User: The target is an Asp23/Gls24 family envelope stress response protein from Nocardia.

Target sequence: MTSTVTDIASATAESAFEPPRLRTVDDVTVAALAVAAAREITGVMADAMAFARIRGNSVDLTVQLPIRYPMPVWQVAAVCRRHITERVRQRAGLAVRKMDIEVTALTVTPAARGRR

Starting nanobody, numbered sequentially rather than by an antibody scheme: QVQLVESGGGSVQAGGSLRLSCAASGNFELLNNLGWFRQAPGKEREGVAALRRSRGKTYYADSVKGRFTVSLDNAKNTVYLQMNSLKPEDTALYYCAAGSSDTFSPDIDEDDYRYWGQGTQVTVSA

A model of the two together, with the target as the first chain:
């Protein structure tokens, strides 16, 4: 089961001291930061993925968030949203304008592996 | 830090076929939008074909539907454009383009592509 959660409101202000910035910031670098941040959260599976569109000083993200059974999907997604937003601000200096999270639903029986 | 290098352009008679290749360096799996644009002399650059990895979908300009096929080979970090039944009006400089953005629109919009190749010339003679 896949769910999409859209968050239009995002924090744009730097809430702490000036975070370190990457020397070059492009869309695949931001996507990589988002994937790494998502994978740090307990319950997020290794095949998490993200895509980014940079818009000046902000970024739109799509995050594909596979969450392991029996984790609380809504809580994990909320933690991921906050964590990814902070990581992108800290490392890329970008405010997340929009983050669409597609949650892969937990299953009682794992999807068949080894099918091609 | 993505680099795109096209190859496969050249001259061909009308009705012929060509296959363009676009080798990508770095972060290929994070490139969601992979596509081809073309620009004929005196015309605006137009989207030709696109593949959106996250959606598993391909998109084509009406002028090339049924004749052109976009595909990718993840093991080779390469995007292809197979061009069949070529016409003189297909003559153009063809650009490989890529980006990370995600969109549901069937439009092949240049703003979704951050990385661009140098272009490869395709010339179709009558």

Model: Every structure and binding outcome here is predicted by modelling, not measured.

User: Does Leu30Phe in the binder weaken binding?

Model: No, it greatly strengthens predicted binding and becomes the running best. In CDR1, leucine rests against target Val28, Ala32 and Met49. Phenylalanine keeps these and adds Ala31 and Val35, so its larger ring probably fills this hydrophobic patch better. Several CDR3 polar contacts also rearrange.

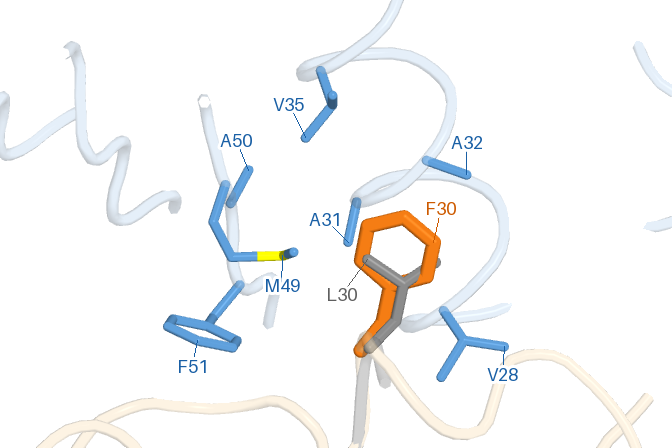
Leu30Phe, old side chain gray and new orange, with target residues including Val28, Val35 and Met49 in blue. Only one of the repeated predictions is pictured each time, with dashes for its possible hydrogen bonds; the text counts only contacts that most of the models share.

User: How would Ser54Arg/Ser101Asn/Tyr113Phe fare against the running best?

Model: Likely better, so all three carry forward. In CDR2, Arg54 keeps the contact with target Phe51, reaches Gln64 and forms a salt bridge with Glu102. In CDR3, Asn101 lies against target Arg53 as serine does, while Phe113 newly grazes it. No single replacement can take the credit.

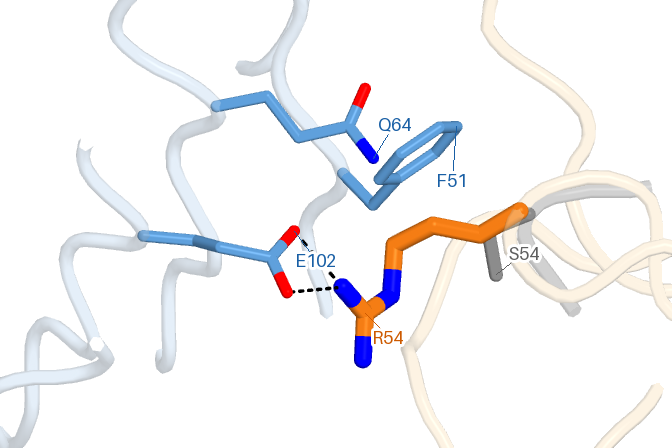
Ser54Arg with target Phe51, Gln64 and Glu102.

User: After Phe30Val/Arg54Asn/Arg114Leu, is binding more or less avid?

Model: Much less, the prediction suggests, with no reliable placement on the target. The variant gives up the ring in the hydrophobic patch and the arginines paired with target Glu102 and Asp27. Any of these losses could matter.

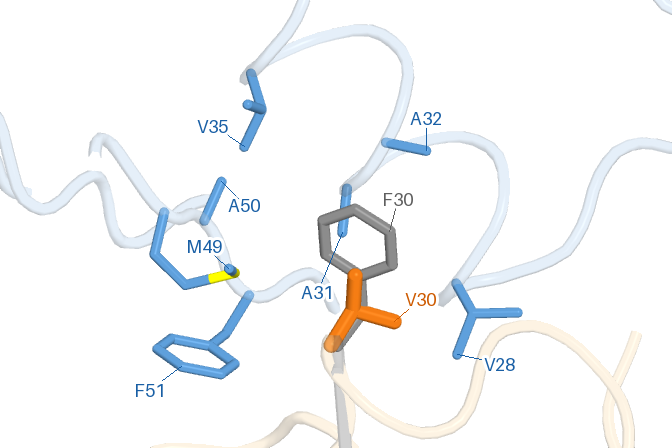
Phe30Val overlaid on the earlier pose, near target Val28, Val35 and Met49.

User: Is Phe30Leu/Tyr115Phe a gain, a loss or neutral?

Model: A large predicted loss, with an uncertain binding mode. Position 30 reverts to the less favored leucine, and CDR3 position 115 loses its hydroxyl, probably costing the hydrogen bond to target Asp26.

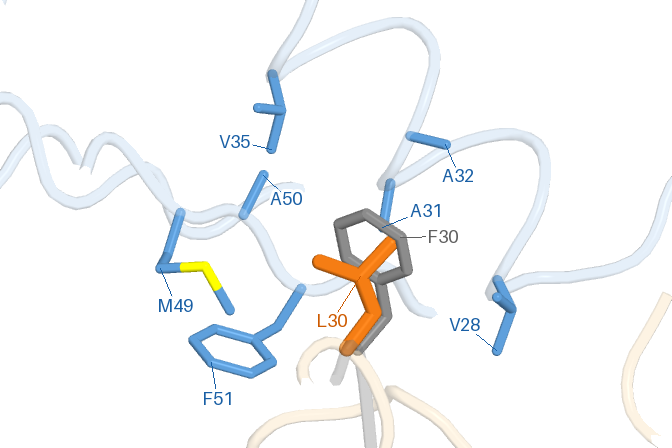
Phe30Leu with target Val28, Ala31, Val35 and Met49.

User: Is Glu29Leu/Asn101Ser likely to gain or lose affinity?

Model: It is predicted to lose affinity. Binder Glu29 leans on target Met49, whereas leucine only brushes Met49 and Phe51, and nearby binder Leu31 loses contact with target Val28. Ser101 stays against target Arg53 and adds a backbone hydrogen bond with Ala52, so the contacts do not clearly assign blame.

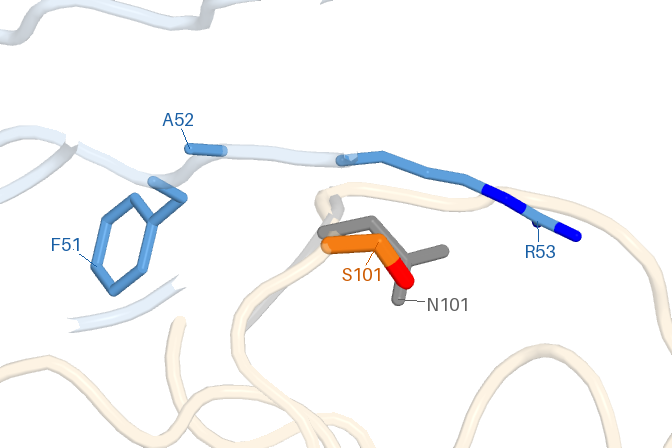
Asn101Ser with target Phe51, Ala52 and Arg53.

User: Does Arg54Ser/Gly99Ser weaken binding?

Model: No, predicted binding strengthens, making this the running best. Ser54 retains target Phe51 but gives up Gln64 and the Glu102 salt bridge, which therefore seems dispensable here. In CDR3, Ser99 skims target Asp27, where glycine has no steady contact, and neighboring Ser100 regains a backbone hydrogen bond to that aspartate. Binder Arg53 also meets target Phe51. The benefit may come from how the loops settle.

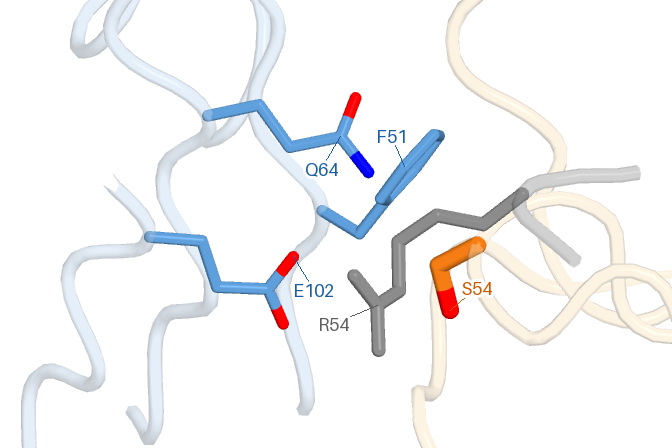
Arg54Ser with target Phe51, Gln64 and Glu102.

User: Were the binder to carry Ser54Gly/Tyr115Thr, how would it fare?

Model: Likely far worse, with no dependable model of the complex. Glycine removes the side chain touching target Phe51, and threonine is probably too short to reproduce tyrosine's hydrogen bonds to target Asp26 and Asp27.

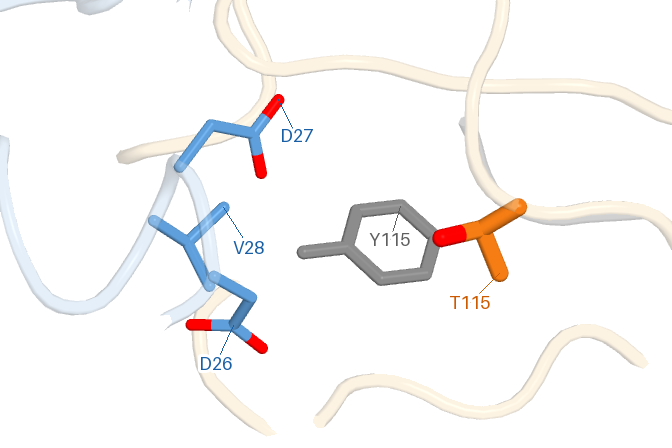
Tyr115Thr overlaid on the earlier pose, near target Asp26, Asp27 and Val28.

User: With Phe30Ala/Ser54Val/Asn101Ser, does it bind more or less avidly?

Model: Far less avidly, by prediction, and its placement is unresolved. Alanine presumably leaves much of Phe30's hydrophobic patch uncovered. However, valine also adds branching beside target Phe51, and serine replaces an asparagine whose backbone now pairs with target Ala52, so the causes are entangled.

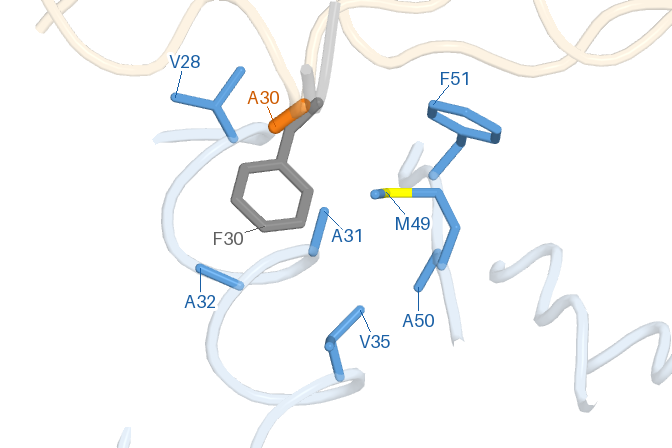
Phe30Ala overlaid on the earlier pose, near target Val28, Val35 and Met49.

User: Label Phe30Leu/Asp102Pro as gain, loss or neutral.

Model: A predicted loss. Leu30 keeps target Val28, Ala31 and Ala32 but misses Val35 and Met49. In CDR3, Pro102 trades aspartate's hydrogen bond to target Thr62 for wider packing across Phe51, Ala52, Arg53 and Thr62. Given the first step, leucine is the likelier cause.

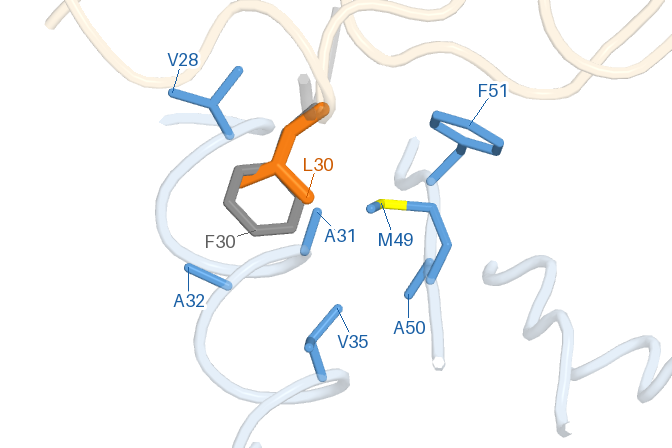
Phe30Leu with target Ala31, Ala32, Val35 and Met49.

User: Should Asn27Thr/Ser54Asp gain or lose affinity?

Model: It is expected to lose a great deal, and no convincing complex emerges. In the running best, CDR1 Asn27 touches target Val28, and Ser54 touches target Phe51. A negative charge beside that ring may be unfavorable, though threonine could also contribute.

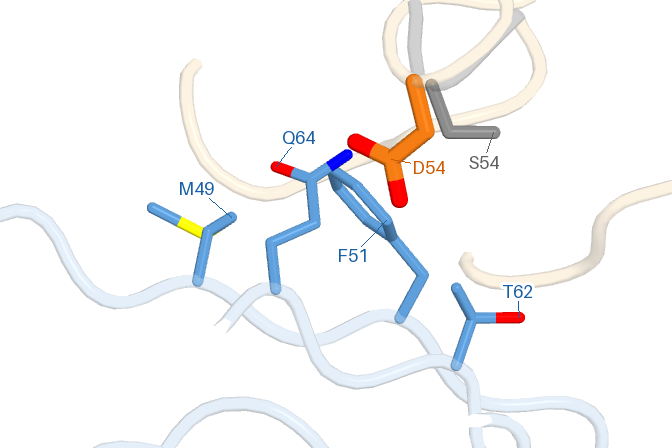
Ser54Asp overlaid on the earlier pose, near target Met49, Phe51, Thr62 and Gln64.

User: Does Asn101Ser/Asp109Leu weaken binding?

Model: Yes, predicted binding falls sharply, leaving the pose uncertain. Asn101 lies along target Ala52 and Arg53, but serine makes similar contacts in earlier designs, and CDR3 Asp109 has no lasting target contact. The contacts do not explain so large a drop.

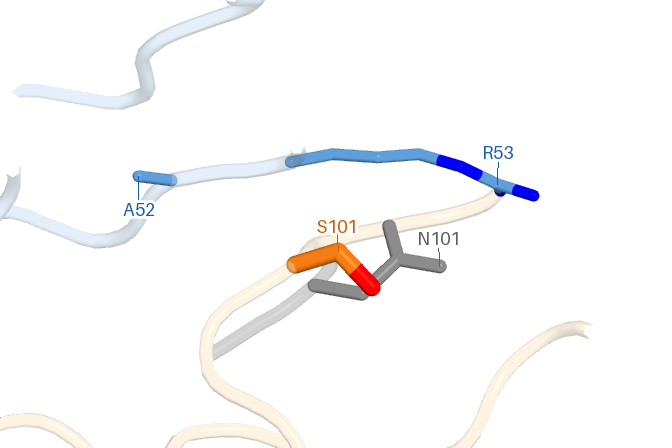
Asn101Ser overlaid on the earlier pose, near target Ala52 and Arg53.

User: How would Arg114Ser alone compare with the running best?

Model: Likely far worse, with no trustworthy placement. At this step, binder Arg114 merely rests against target Asp26, without a salt bridge, so its contacts leave the size of the loss unexplained.

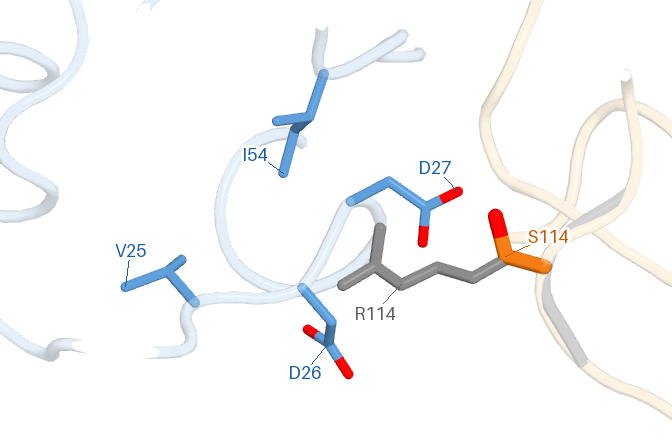
Arg114Ser overlaid on the earlier pose, near target Asp26 and Asp27.

User: After Asp102Pro/Arg114Val, is binding more or less avid?

Model: More avid, the model suggests, and this becomes the running best. Pro102 again exchanges a hydrogen bond for packing across target Phe51, Ala52, Arg53 and Thr62, now with binder Phe30 intact. Its rigid ring may suit this strand surface. Val114 leaves target Asp26 and only grazes Asp27, so arginine is not essential in this setting. Neither replacement's effect is isolated.

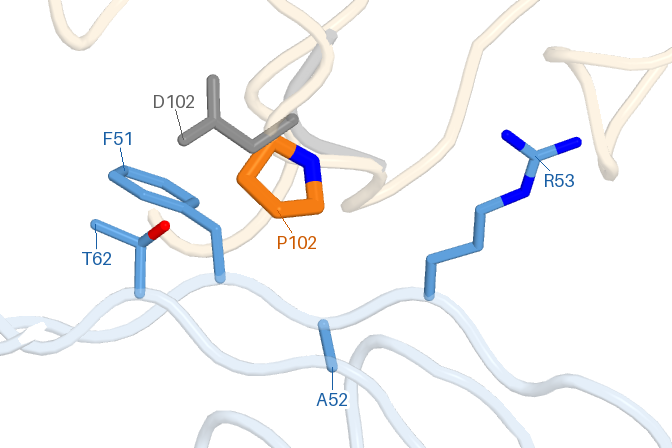
Asp102Pro with target Phe51, Ala52, Arg53 and Thr62.

User: Does Arg55Lys/Ser99Tyr count as gain, loss or neutral?

Model: A large predicted loss, without a settled binding mode. CDR2 Arg55 forms a salt bridge with target Glu102, and lysine keeps the charge but changes its geometry. Tyrosine may also crowd the spot where Ser99 skims target Asp27.

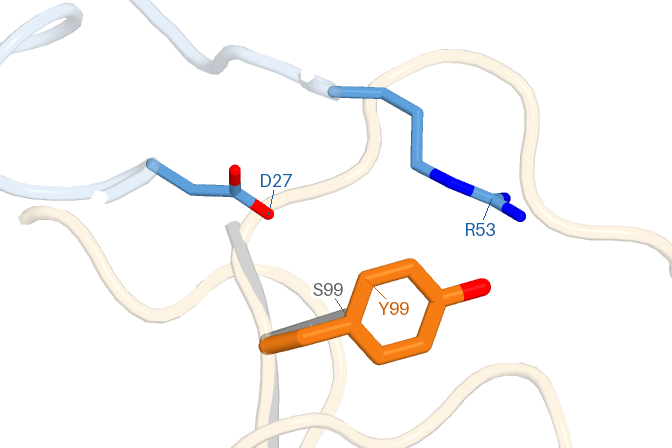
Ser99Tyr with target Asp27 and Arg53.

User: Assess whether Arg53Lys/Asp112Pro in the binder gains or loses affinity.

Model: Predicted affinity drops steeply, and the new contacts cannot be read reliably. Proline cannot keep the salt bridge from CDR3 Asp112 to target Arg53 and may distort the loop. The binder's own Arg53 rests on target Phe51, which lysine might cover less well.

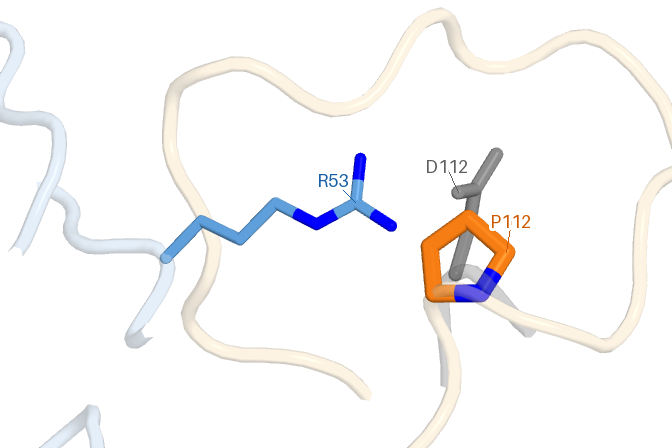
Asp112Pro overlaid on the earlier pose, near target Arg53.

User: Does Ser100Gln weaken binding?

Model: Yes, severely in the prediction, which finds no clear pose. Binder Ser100 nestles against target Asp27, Val28 and Ala52. Its backbone hydrogen-bonds to Asp27 and Ala52, and its hydroxyl to Ala52's backbone. Glutamine is probably too long to preserve this close network.

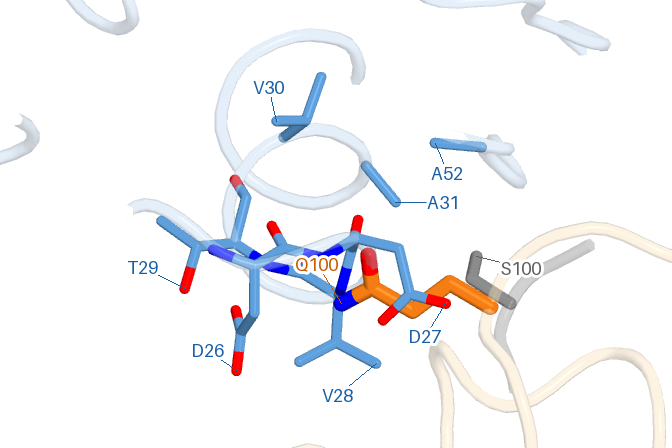
Ser100Gln overlaid on the earlier pose, near target Asp27, Val28 and Ala52.

User: Which design is best overall?

Model: The one carrying Leu30Phe/Gly99Ser/Ser101Asn/Asp102Pro/Tyr113Phe/Arg114Val, which is predicted to bind far better than the start.

Its sequence: QVQLVESGGGSVQAGGSLRLSCAASGNFEFLNNLGWFRQAPGKEREGVAALRRSRGKTYYADSVKGRFTVSLDNAKNTVYLQMNSLKPEDTALYYCAASSNPTFSPDIDEDDFVYWGQGTQVTVSA

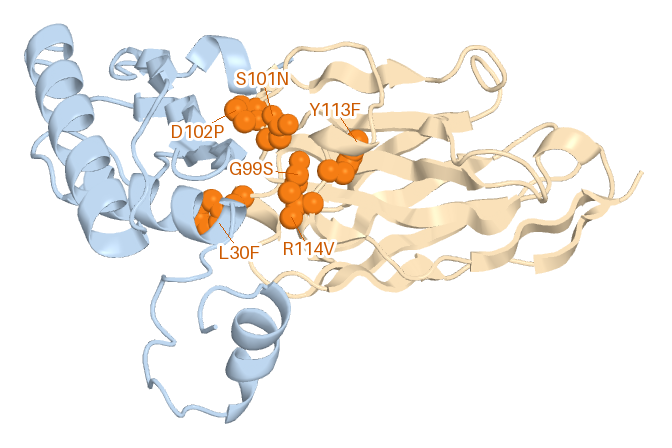
The whole final complex, target pale blue and binder pale orange, with side chains that differ from the start as orange spheres.

User: What does this target want from a binder?

Model: The predictions most clearly favor a large aromatic side chain, phenylalanine, at binder position 30, covering target Met49 and the helical residues Val28, Ala31, Ala32 and Val35. They also favor a small serine at 100, bonded to target Asp27 and Ala52. Single replacements support both.

Combined replacements suggest, less firmly, Asn101 and Pro102 along the target strand around Ala52, a small polar Ser54 beside target Phe51, and Tyr115 hydrogen-bonded to target Asp26 and Asp27. They also favor keeping the salt bridges from binder Arg55 to target Glu102 and from binder Asp112 to target Arg53.

The predictions argue against shrinking binder position 30, lengthening 100 or placing serine at 114, although valine there is accepted alongside Pro102. Tyrosine at 99, aspartate at 54 and proline at 112 also look risky, but each appears only with another replacement.